# Minibinder variants against a Streptomyces tetracyclin repressor-like protein

The target is a tetracyclin repressor-like C-terminal domain-containing protein from Streptomyces.

Target sequence: MVTYGRDEVSRGTVFLVGVLTAHIIGQQDGGGADRLDPLSDLIPAVIRKLPSFELADPAQVPMVTGVLMAAAMGMNTVAWRDQFGTIPPKEALAHNFVLWLLADLFDSLVEQPSATDLLMRETFNSMTAEPG

Starting minibinder: SLDEFLERIEKKVDKLKNKKAKKFVEKLIELLITKNSAEFPKEVGKEIPEYSKESDDDDDDDDEVLILVVDILNLAIIVQYHPLLLFYFLFLRR

Computed backbone of the complex, before any changes:
Amino acid sequence: MVTYGRDEVSRGTVFLVGVLTAHIIGQQDGGGADRLDPLSDLIPAVIRKLPSFELADPAQVPMVTGVLMAAAMGMNTVAWRDQFGTIPPKEALAHNFVLWLLADLFDSLVEQPSATDLLMRETFNSMTAEPG
Amino acid sequence: SLDEFLERIEKKVDKLKNKKAKKFVEKLIELLITKNSAEFPKEVGKEIPEYSKESDDDDDDDDEVLILVVDILNLAIIVQYHPLLLFYFLFLRR
Repeated sequence: MVTYGRDEVSRGTVFLVGVLTAHIIGQQDGGGADRLDPLSDLIPAVIRKLPSFELADPAQVPMVTGVLMAAAMGMNTVAWRDQFGTIPPKEALAHNFVLWLLADLFDSLVEQPSATDLLMRETFNSMTAEPG
Repeated sequence: SLDEFLERIEKKVDKLKNKKAKKFVEKLIELLITKNSAEFPKEVGKEIPEYSKESDDDDDDDDEVLILVVDILNLAIIVQYHPLLLFYFLFLRR
């Protein structure tokens, strides 16, 4: 029986944001990018949509941006976020919305409504040699 | 199981003092059960503004409501992406 605390699941959300961001950037690699131009478009697009959830407190934008930047640079997003302590509830909510926005973006980029669900399943399978 | 986790959440909802907050959180649980993952954040976004504007809150339920909303959204992520989250918790979280 595994019990997860709120902070642990919120860090799990930050982890998933990292996985999905990395794959979205991989979809952009066909152009030979040595800059963060696709990421500059991605981060502003996500940030612009956060007010749609009403809880888009401008105070959450720096951490959301930081996590997305860390993912784009290939860093461990959870390790990066842990430098700043426990994730407050308002920030955790923002990360949840960011994850859902990234999923919607990825599904649209690959023109498949369930592409994110498939990607997450494939990522899990590739990280494990054996079913859990 | 998922049903047992939802029952624990609903028991916490029953302890809420504010009836408007209770109804709001119960609506979120209903949305979690009835909506696909892509639509869930959009539907939550519609409900949160109405709750926030109507809240002339003169008790401390606001922090409890925020925490419950986070718990509900976290549950939605677990339901959608449980295998990868389980891998993270077992192998990457030491």

All structures and binding outcomes here are computed predictions, not assay measurements.

## 1. I67E, L85M, R94N

In binder helix 4, I67 touches target R6, and L85 touches target G12 and L16. Loop residue R94 has no lasting contact. With these changes in place, the target is predicted to be engaged better than by the starting design.

E67 keeps target R6 and adds P89, M85 keeps both neighbors, and N94 stays free. Binder I48 gains target F53 and F97. Glutamate plausibly suits the positive R6, but no change is isolated. This variant becomes the running best.

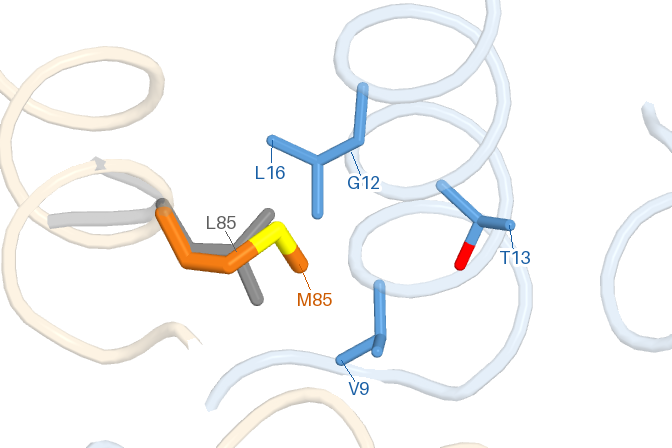
L85M beside target V9, G12, T13 and L16, with the old side chain gray, the new one orange and target residues blue. The close-ups each come from a single predicted structure, whose polar contacts are dashed; a bond that most other predictions lack is treated as absent in the text.

## 2. L66F

Binder L66, in helix 4, rests against target P89, K90 and L93. L66F is predicted to make the binder hold the target far less well.

The variant has no reliable placement and is dropped. An aromatic ring may fit this patch less well than leucine.

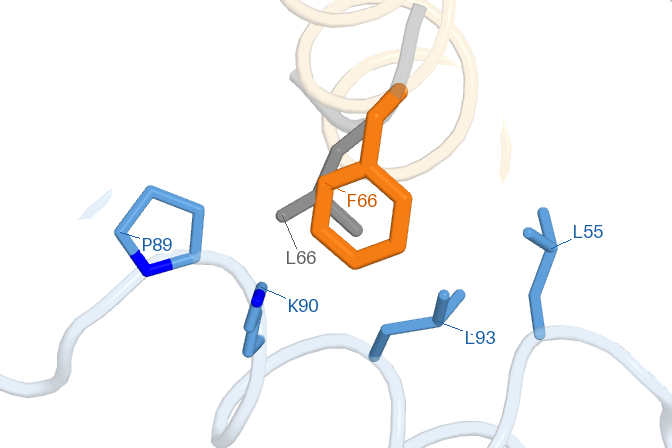
L66F with target L55, P89, K90 and L93.

## 3. P41V

Binder P41, in helix 3, meets target W100. Against the target, the P41V form is expected to perform far worse than the running best.

Its position is uncertain. Proline may both complement the tryptophan ring and set the local backbone, so P41 stays.

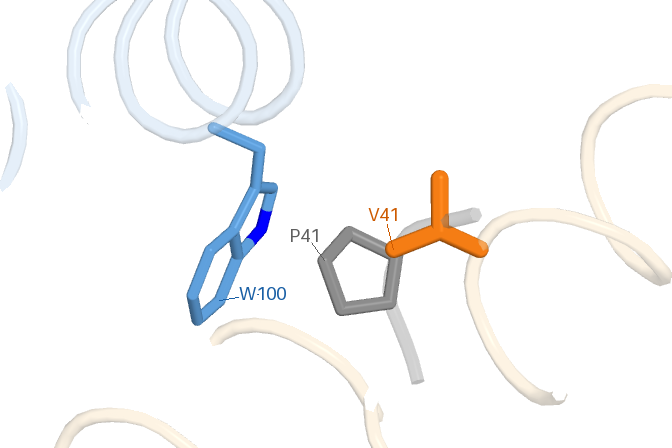
P41V near target W100, with the variant overlaid on the earlier design's pose.

## 4. P83M

Binder P83, within helix 4, lies against target F124. What P83M produces is much weaker predicted binding.

No dependable complex emerges. Proline can bend a helix, and that shape may position the neighboring hydrophobic residues. P83 is retained.

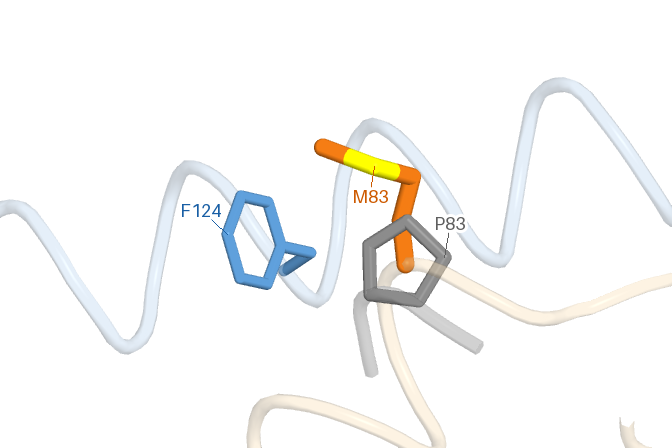
P83M beside target F124.

## 5. Q80E

Binder Q80, in helix 4, grazes target W100 and D117. With Q80E in place, modelled engagement is far worse than with the running best.

The binding arrangement is unresolved. Glutamate lacks the amide's hydrogen-bond donor and probably repels target D117. The change is discarded.

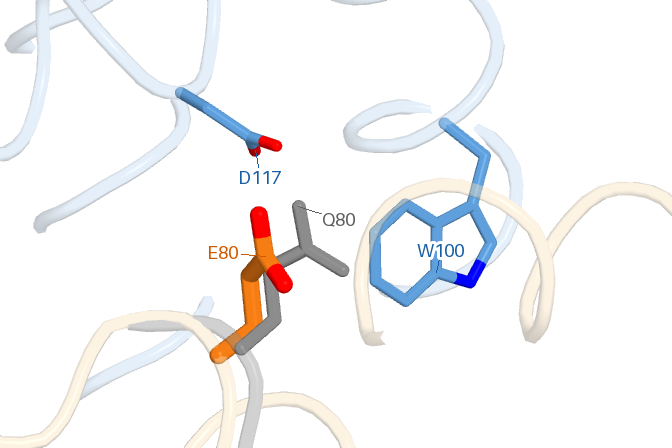
Q80E with target W100 and D117.

## 6. A76V

Binder A76, in helix 4, touches target W100. A76V makes the binder a worse partner in the prediction.

The variant cannot be placed with confidence. Branched valine may crowd the tryptophan or strain the helix, and alanine stays.

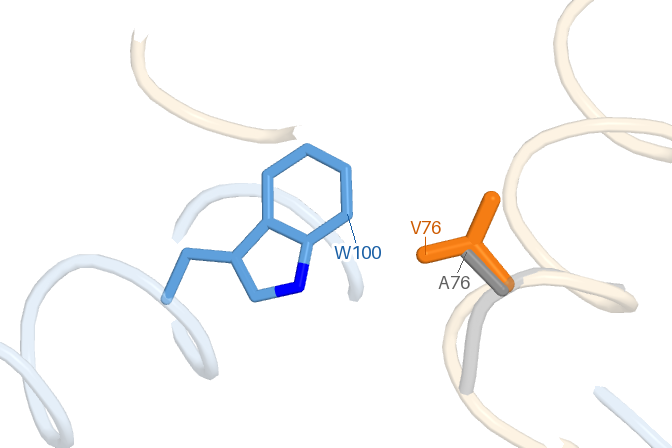
A76V next to target W100.

## 7. P49H, Y81R, Y88F

Binder P49, in helix 3, brushes target S52 and E54. In helix 4, Y81 contacts target L16, L99, T116 and M120, while Y88 contacts target R11, G12, F15 and V78. This form is predicted to perform far worse than the running best.

There is no trustworthy pose, and the set is dropped. Arginine's charge could be costly in the largely nonpolar pocket around binder Y81, though the three effects cannot be separated.

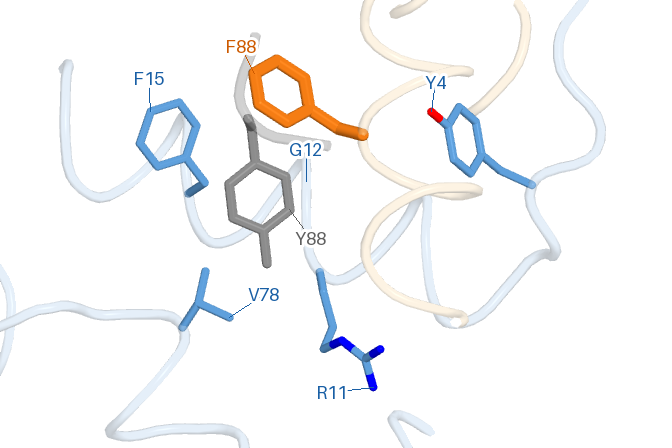
Y88F near target R11, G12, F15 and V78, superimposed on the earlier design's pose.

## 8. P83G, F89Y, R93M

Binder P83 touches target F124, and F89, also in helix 4, touches target Y4, E8 and V9. Binder loop residue R93 forms a salt bridge with target E8, close to the like-charged R11. Together the changes produce much weaker computed binding.

Placement is uncertain. Glycine may loosen the helix and methionine cannot form the salt bridge, but no single cause is established. None is kept.

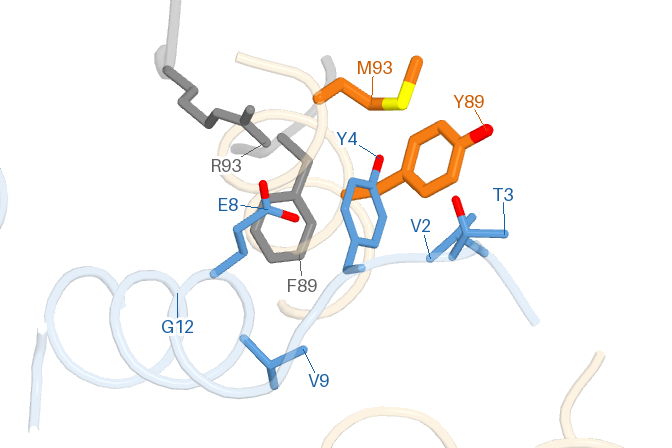
F89Y and R93M near target Y4, E8 and V9, overlaid on the earlier design's pose.

## 9. V70F

Binder V70, in helix 4, nestles among target R6, P89, A92 and L93. With V70F in place, predicted engagement falls far below that of the running best.

No convincing pose is found. A site this enclosed probably lacks room for a phenyl ring, so valine remains.

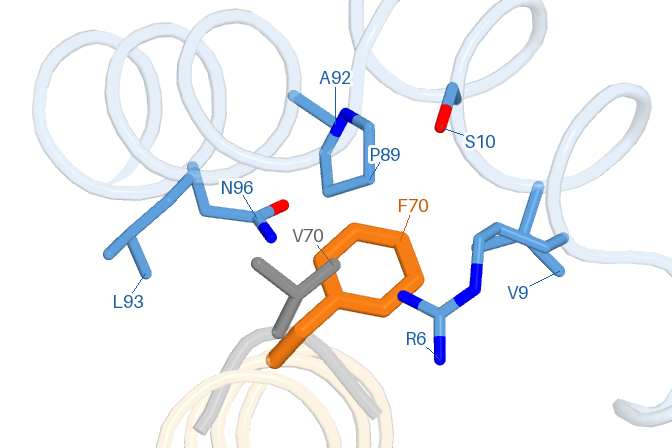
V70F among target R6, P89, A92 and L93.

## 10. L66G

Binder L66 covers target P89, K90 and L93. L66G is expected to make the binder bind much worse.

The complex is poorly defined, and leucine stays. Glycine removes the side chain and tends to destabilize helices. Taken with L66F, this suggests a need for a medium-sized hydrophobic residue.

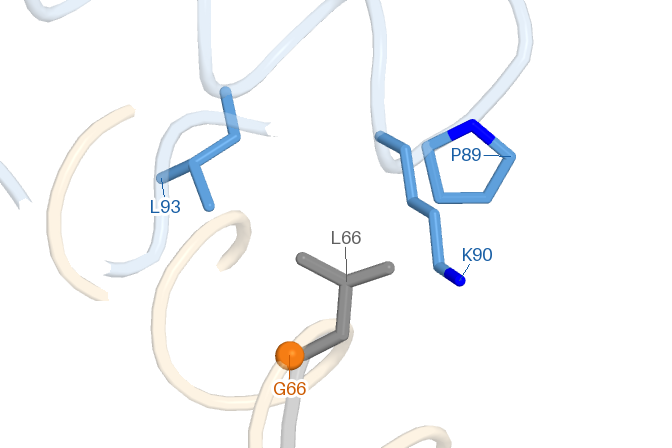
L66G with target P89, K90 and L93.

## 11. E67G, N74E, Y81I

In binder helix 4, E67 touches target R6 and P89, and N74 touches target V9 and hydrogen-bonds to N96. Binder Y81 fills the pocket of target L16, L99, T116 and M120. This form is predicted to perform far worse than the running best.

It has no reliable pose and is set aside. Lost contact at 67, added charge at 74 or an underfilled pocket at 81 could each contribute.

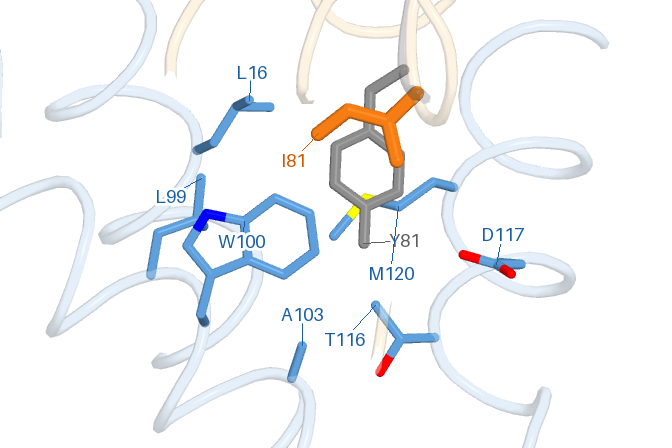
Y81I near target L16, L99, T116 and M120.

## 12. S55A

Binder S55 sits in a loop without persistent target contact. What S55A produces is tighter predicted binding.

A55 also stays clear of the target, and binder I77 loses target T13. The contacts do not explain the gain. S55A joins the running best.

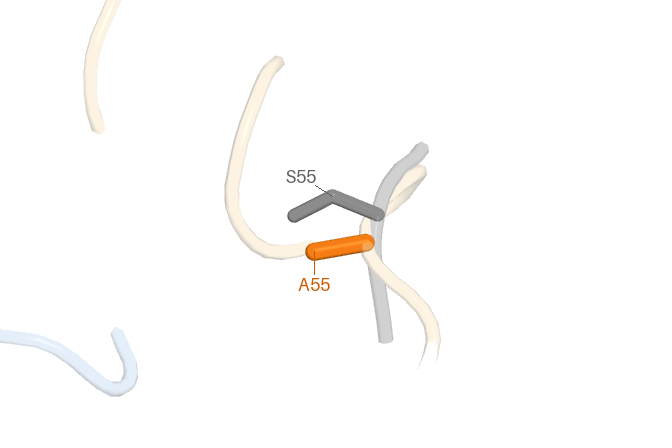
S55A, with no target residue close enough to draw.

## 13. Y88F

Binder Y88 lies against target R11, G12, F15 and V78. With Y88F in place, the target is engaged better in the model than by the running best.

F88 keeps all four neighbors. Binder R93 gains a backbone hydrogen bond with target R11, while binder V70 loses target A92. The site appears to favor the ring without its hydroxyl, which points to P49H or Y81R as the likelier problem in variant 7. Y88F is carried forward.

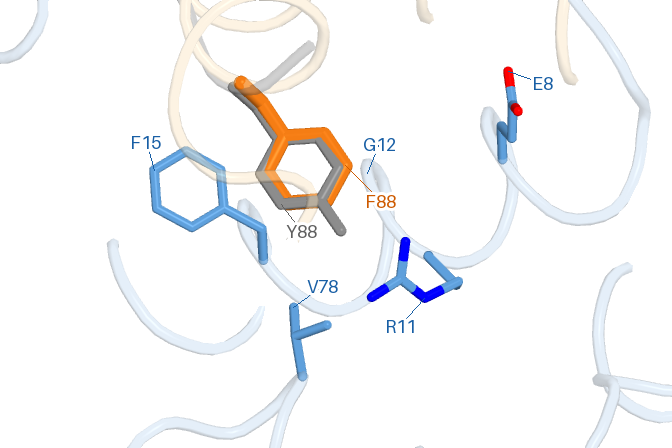
Y88F with target R11, G12, F15 and V78.

## 14. P49A, Q80N, R93H

Binder P49 lightly meets target S52 and E54, and binder Q80 hydrogen-bonds to target W100. Binder R93 has a salt bridge with target E8 and a backbone hydrogen bond with R11. These changes are predicted to make binding far worse.

The pose is unsettled, and all three are dropped. The shorter asparagine and histidine may miss their polar partners, although a role for P49A cannot be excluded.

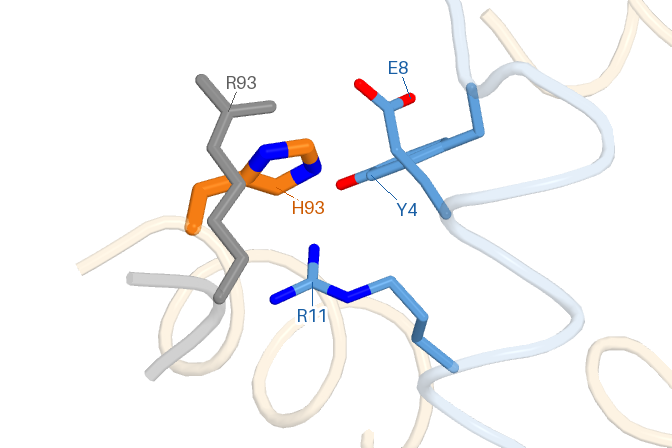
R93H near target Y4, E8 and R11.

## 15. F89L

Binder F89 touches target V2, Y4, E8 and V9. The F89L form is expected to perform better than the running best.

L89 gives up V2 but keeps the rest. Binder V70 regains target A92, and binder N74 adds a hydrogen bond to target S10. The smaller side chain may let helix 4 seat more closely. F89L is adopted.

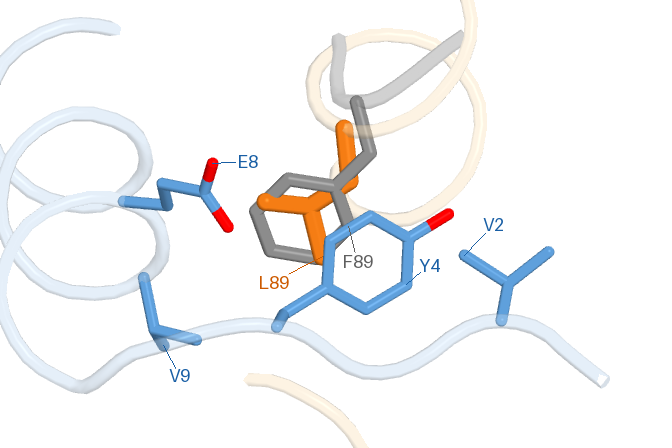
F89L with target V2, Y4, E8 and V9.

## 16. D63E

Binder D63, in helix 4, makes no sustained target contact. D63E leaves predicted binding about the same.

E63 just reaches target P89, which binder E67 now touches too. Extending a side chain of the same charge at the interface edge seems to matter little. The running best keeps D63.

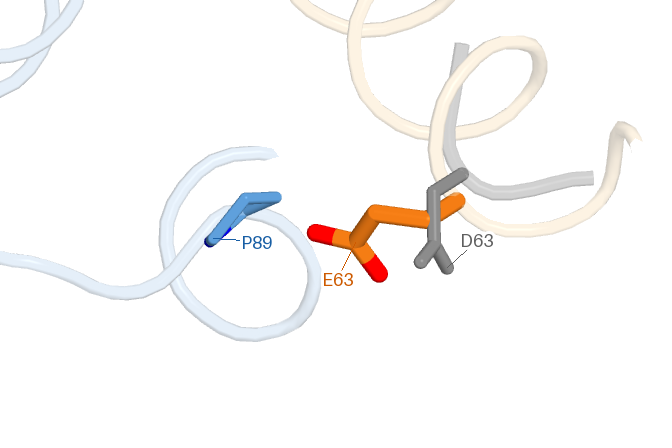
D63E near target P89.

## 17. F88M

Binder F88 contacts target R11, G12, F15 and V78. With F88M in place, predicted engagement is worse than with the running best.

M88 keeps only F15 and adds target M127. Binder M85 gains target V9, and binder L92 trades target F15 for R11. The hydrogen bonds from binder N74 to target S10 and from binder R93 to target R11 disappear. Flexible methionine probably fills this site less well than a flat ring, so F88 stays.

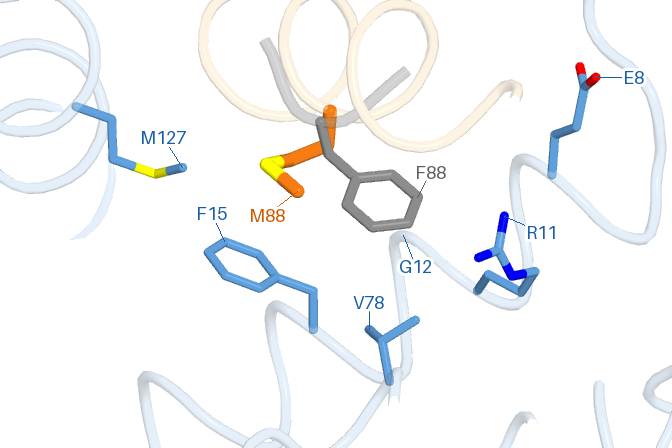
F88M with target R11, G12, F15, V78 and M127.

## 18. F5W, I48V, Y81N

Binder F5, in helix 1, touches target Y4, and I48, in helix 3, touches target L55. Binder Y81 contacts target L16, L99, T116 and M120. The changes make the binder much worse in the prediction.

No credible pose results, and the set is discarded. Small, polar asparagine may leave the pocket empty, but Y81 is only ever replaced alongside other changes.

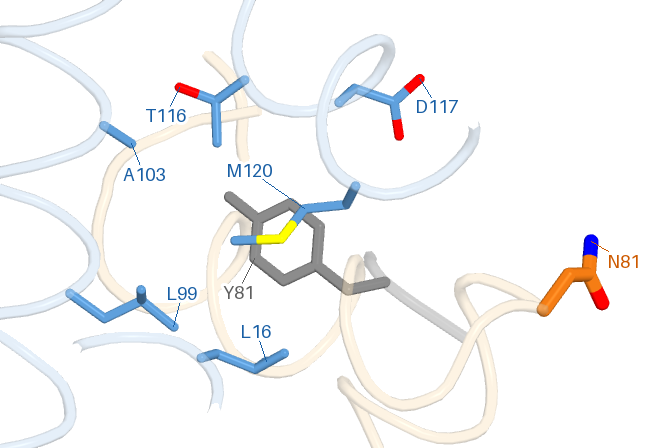
Y81N near target L16, L99, T116 and M120, laid over the earlier design's pose.

## 19. L90K

Binder L90, in helix 4, has no regular contact with the target. The L90K form is predicted to perform far worse than the running best.

K90 skims target Y4, and binder E67, M85 and R93 gain target P89, V9 and E8, respectively. However, binder F5, F40 and V44 lose target Y4, W100 and F97. Leucine may support the binder's own fold, holding helices 1 and 3 against the target. L90 is kept.

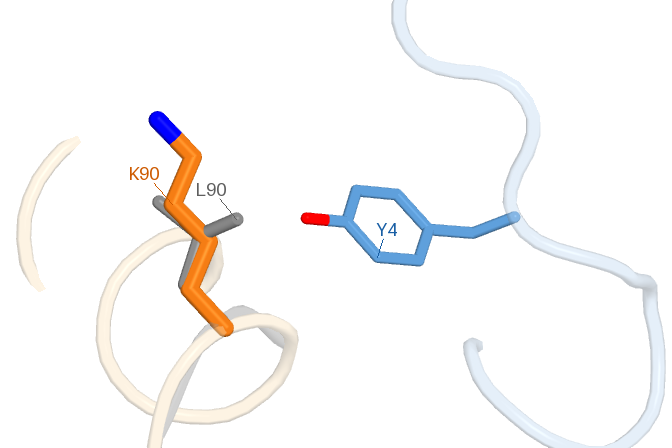
L90K beside target Y4.

## Final design and target preferences

The overall best is variant 15, carrying S55A, I67E, L85M, Y88F, F89L and R94N. Its interface is confidently modelled, and its predicted binding is far better than the starting design's.

Final sequence: SLDEFLERIEKKVDKLKNKKAKKFVEKLIELLITKNSAEFPKEVGKEIPEYSKEADDDDDDDDEVLELVVDILNLAIIVQYHPLMLFFLLFLRN

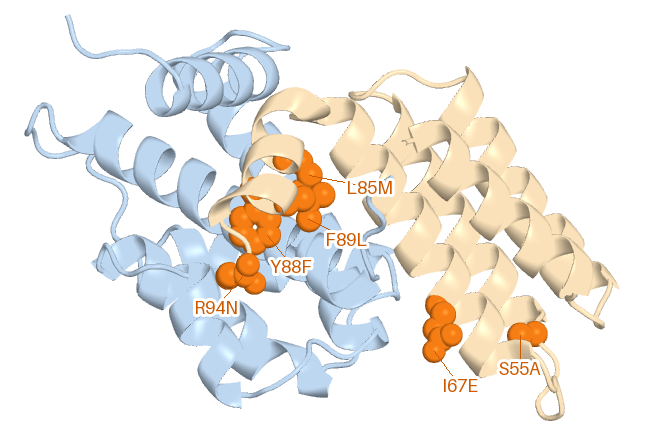
The final complex, with the target pale blue, the binder pale orange and side chains that differ from the start as orange spheres.

The predictions favor a long, mostly hydrophobic face on binder helix 4. They favor leucine at 66 and compact valine at 70 against target P89 and L93. Binder L73, A76 and I77, with F40, P41 and V44 from helix 3, cover the region of target F97 and W100. Further along, binder Y81, P83, L84, M85 and F87 meet the surface around target L16, M120 and F124. Phenylalanine is preferred at 88, against target G12 and F15, and leucine at 89.

The favored design also pairs acidic E67 and D71 with target R6. Its neutral amides N74 and Q80 hydrogen-bond to target S10 and N96, and to W100, respectively.

The predictions argue against more bulk at binder positions 66, 70 and 76, glycine at 66, an acid at 80, methionine at 88, and replacing the prolines at 41 and 83. They also disfavor lysine at 90, even though the leucine there has no steady hold on the target. Keeping Y81 and R93 looks prudent, but that evidence comes only from combined changes.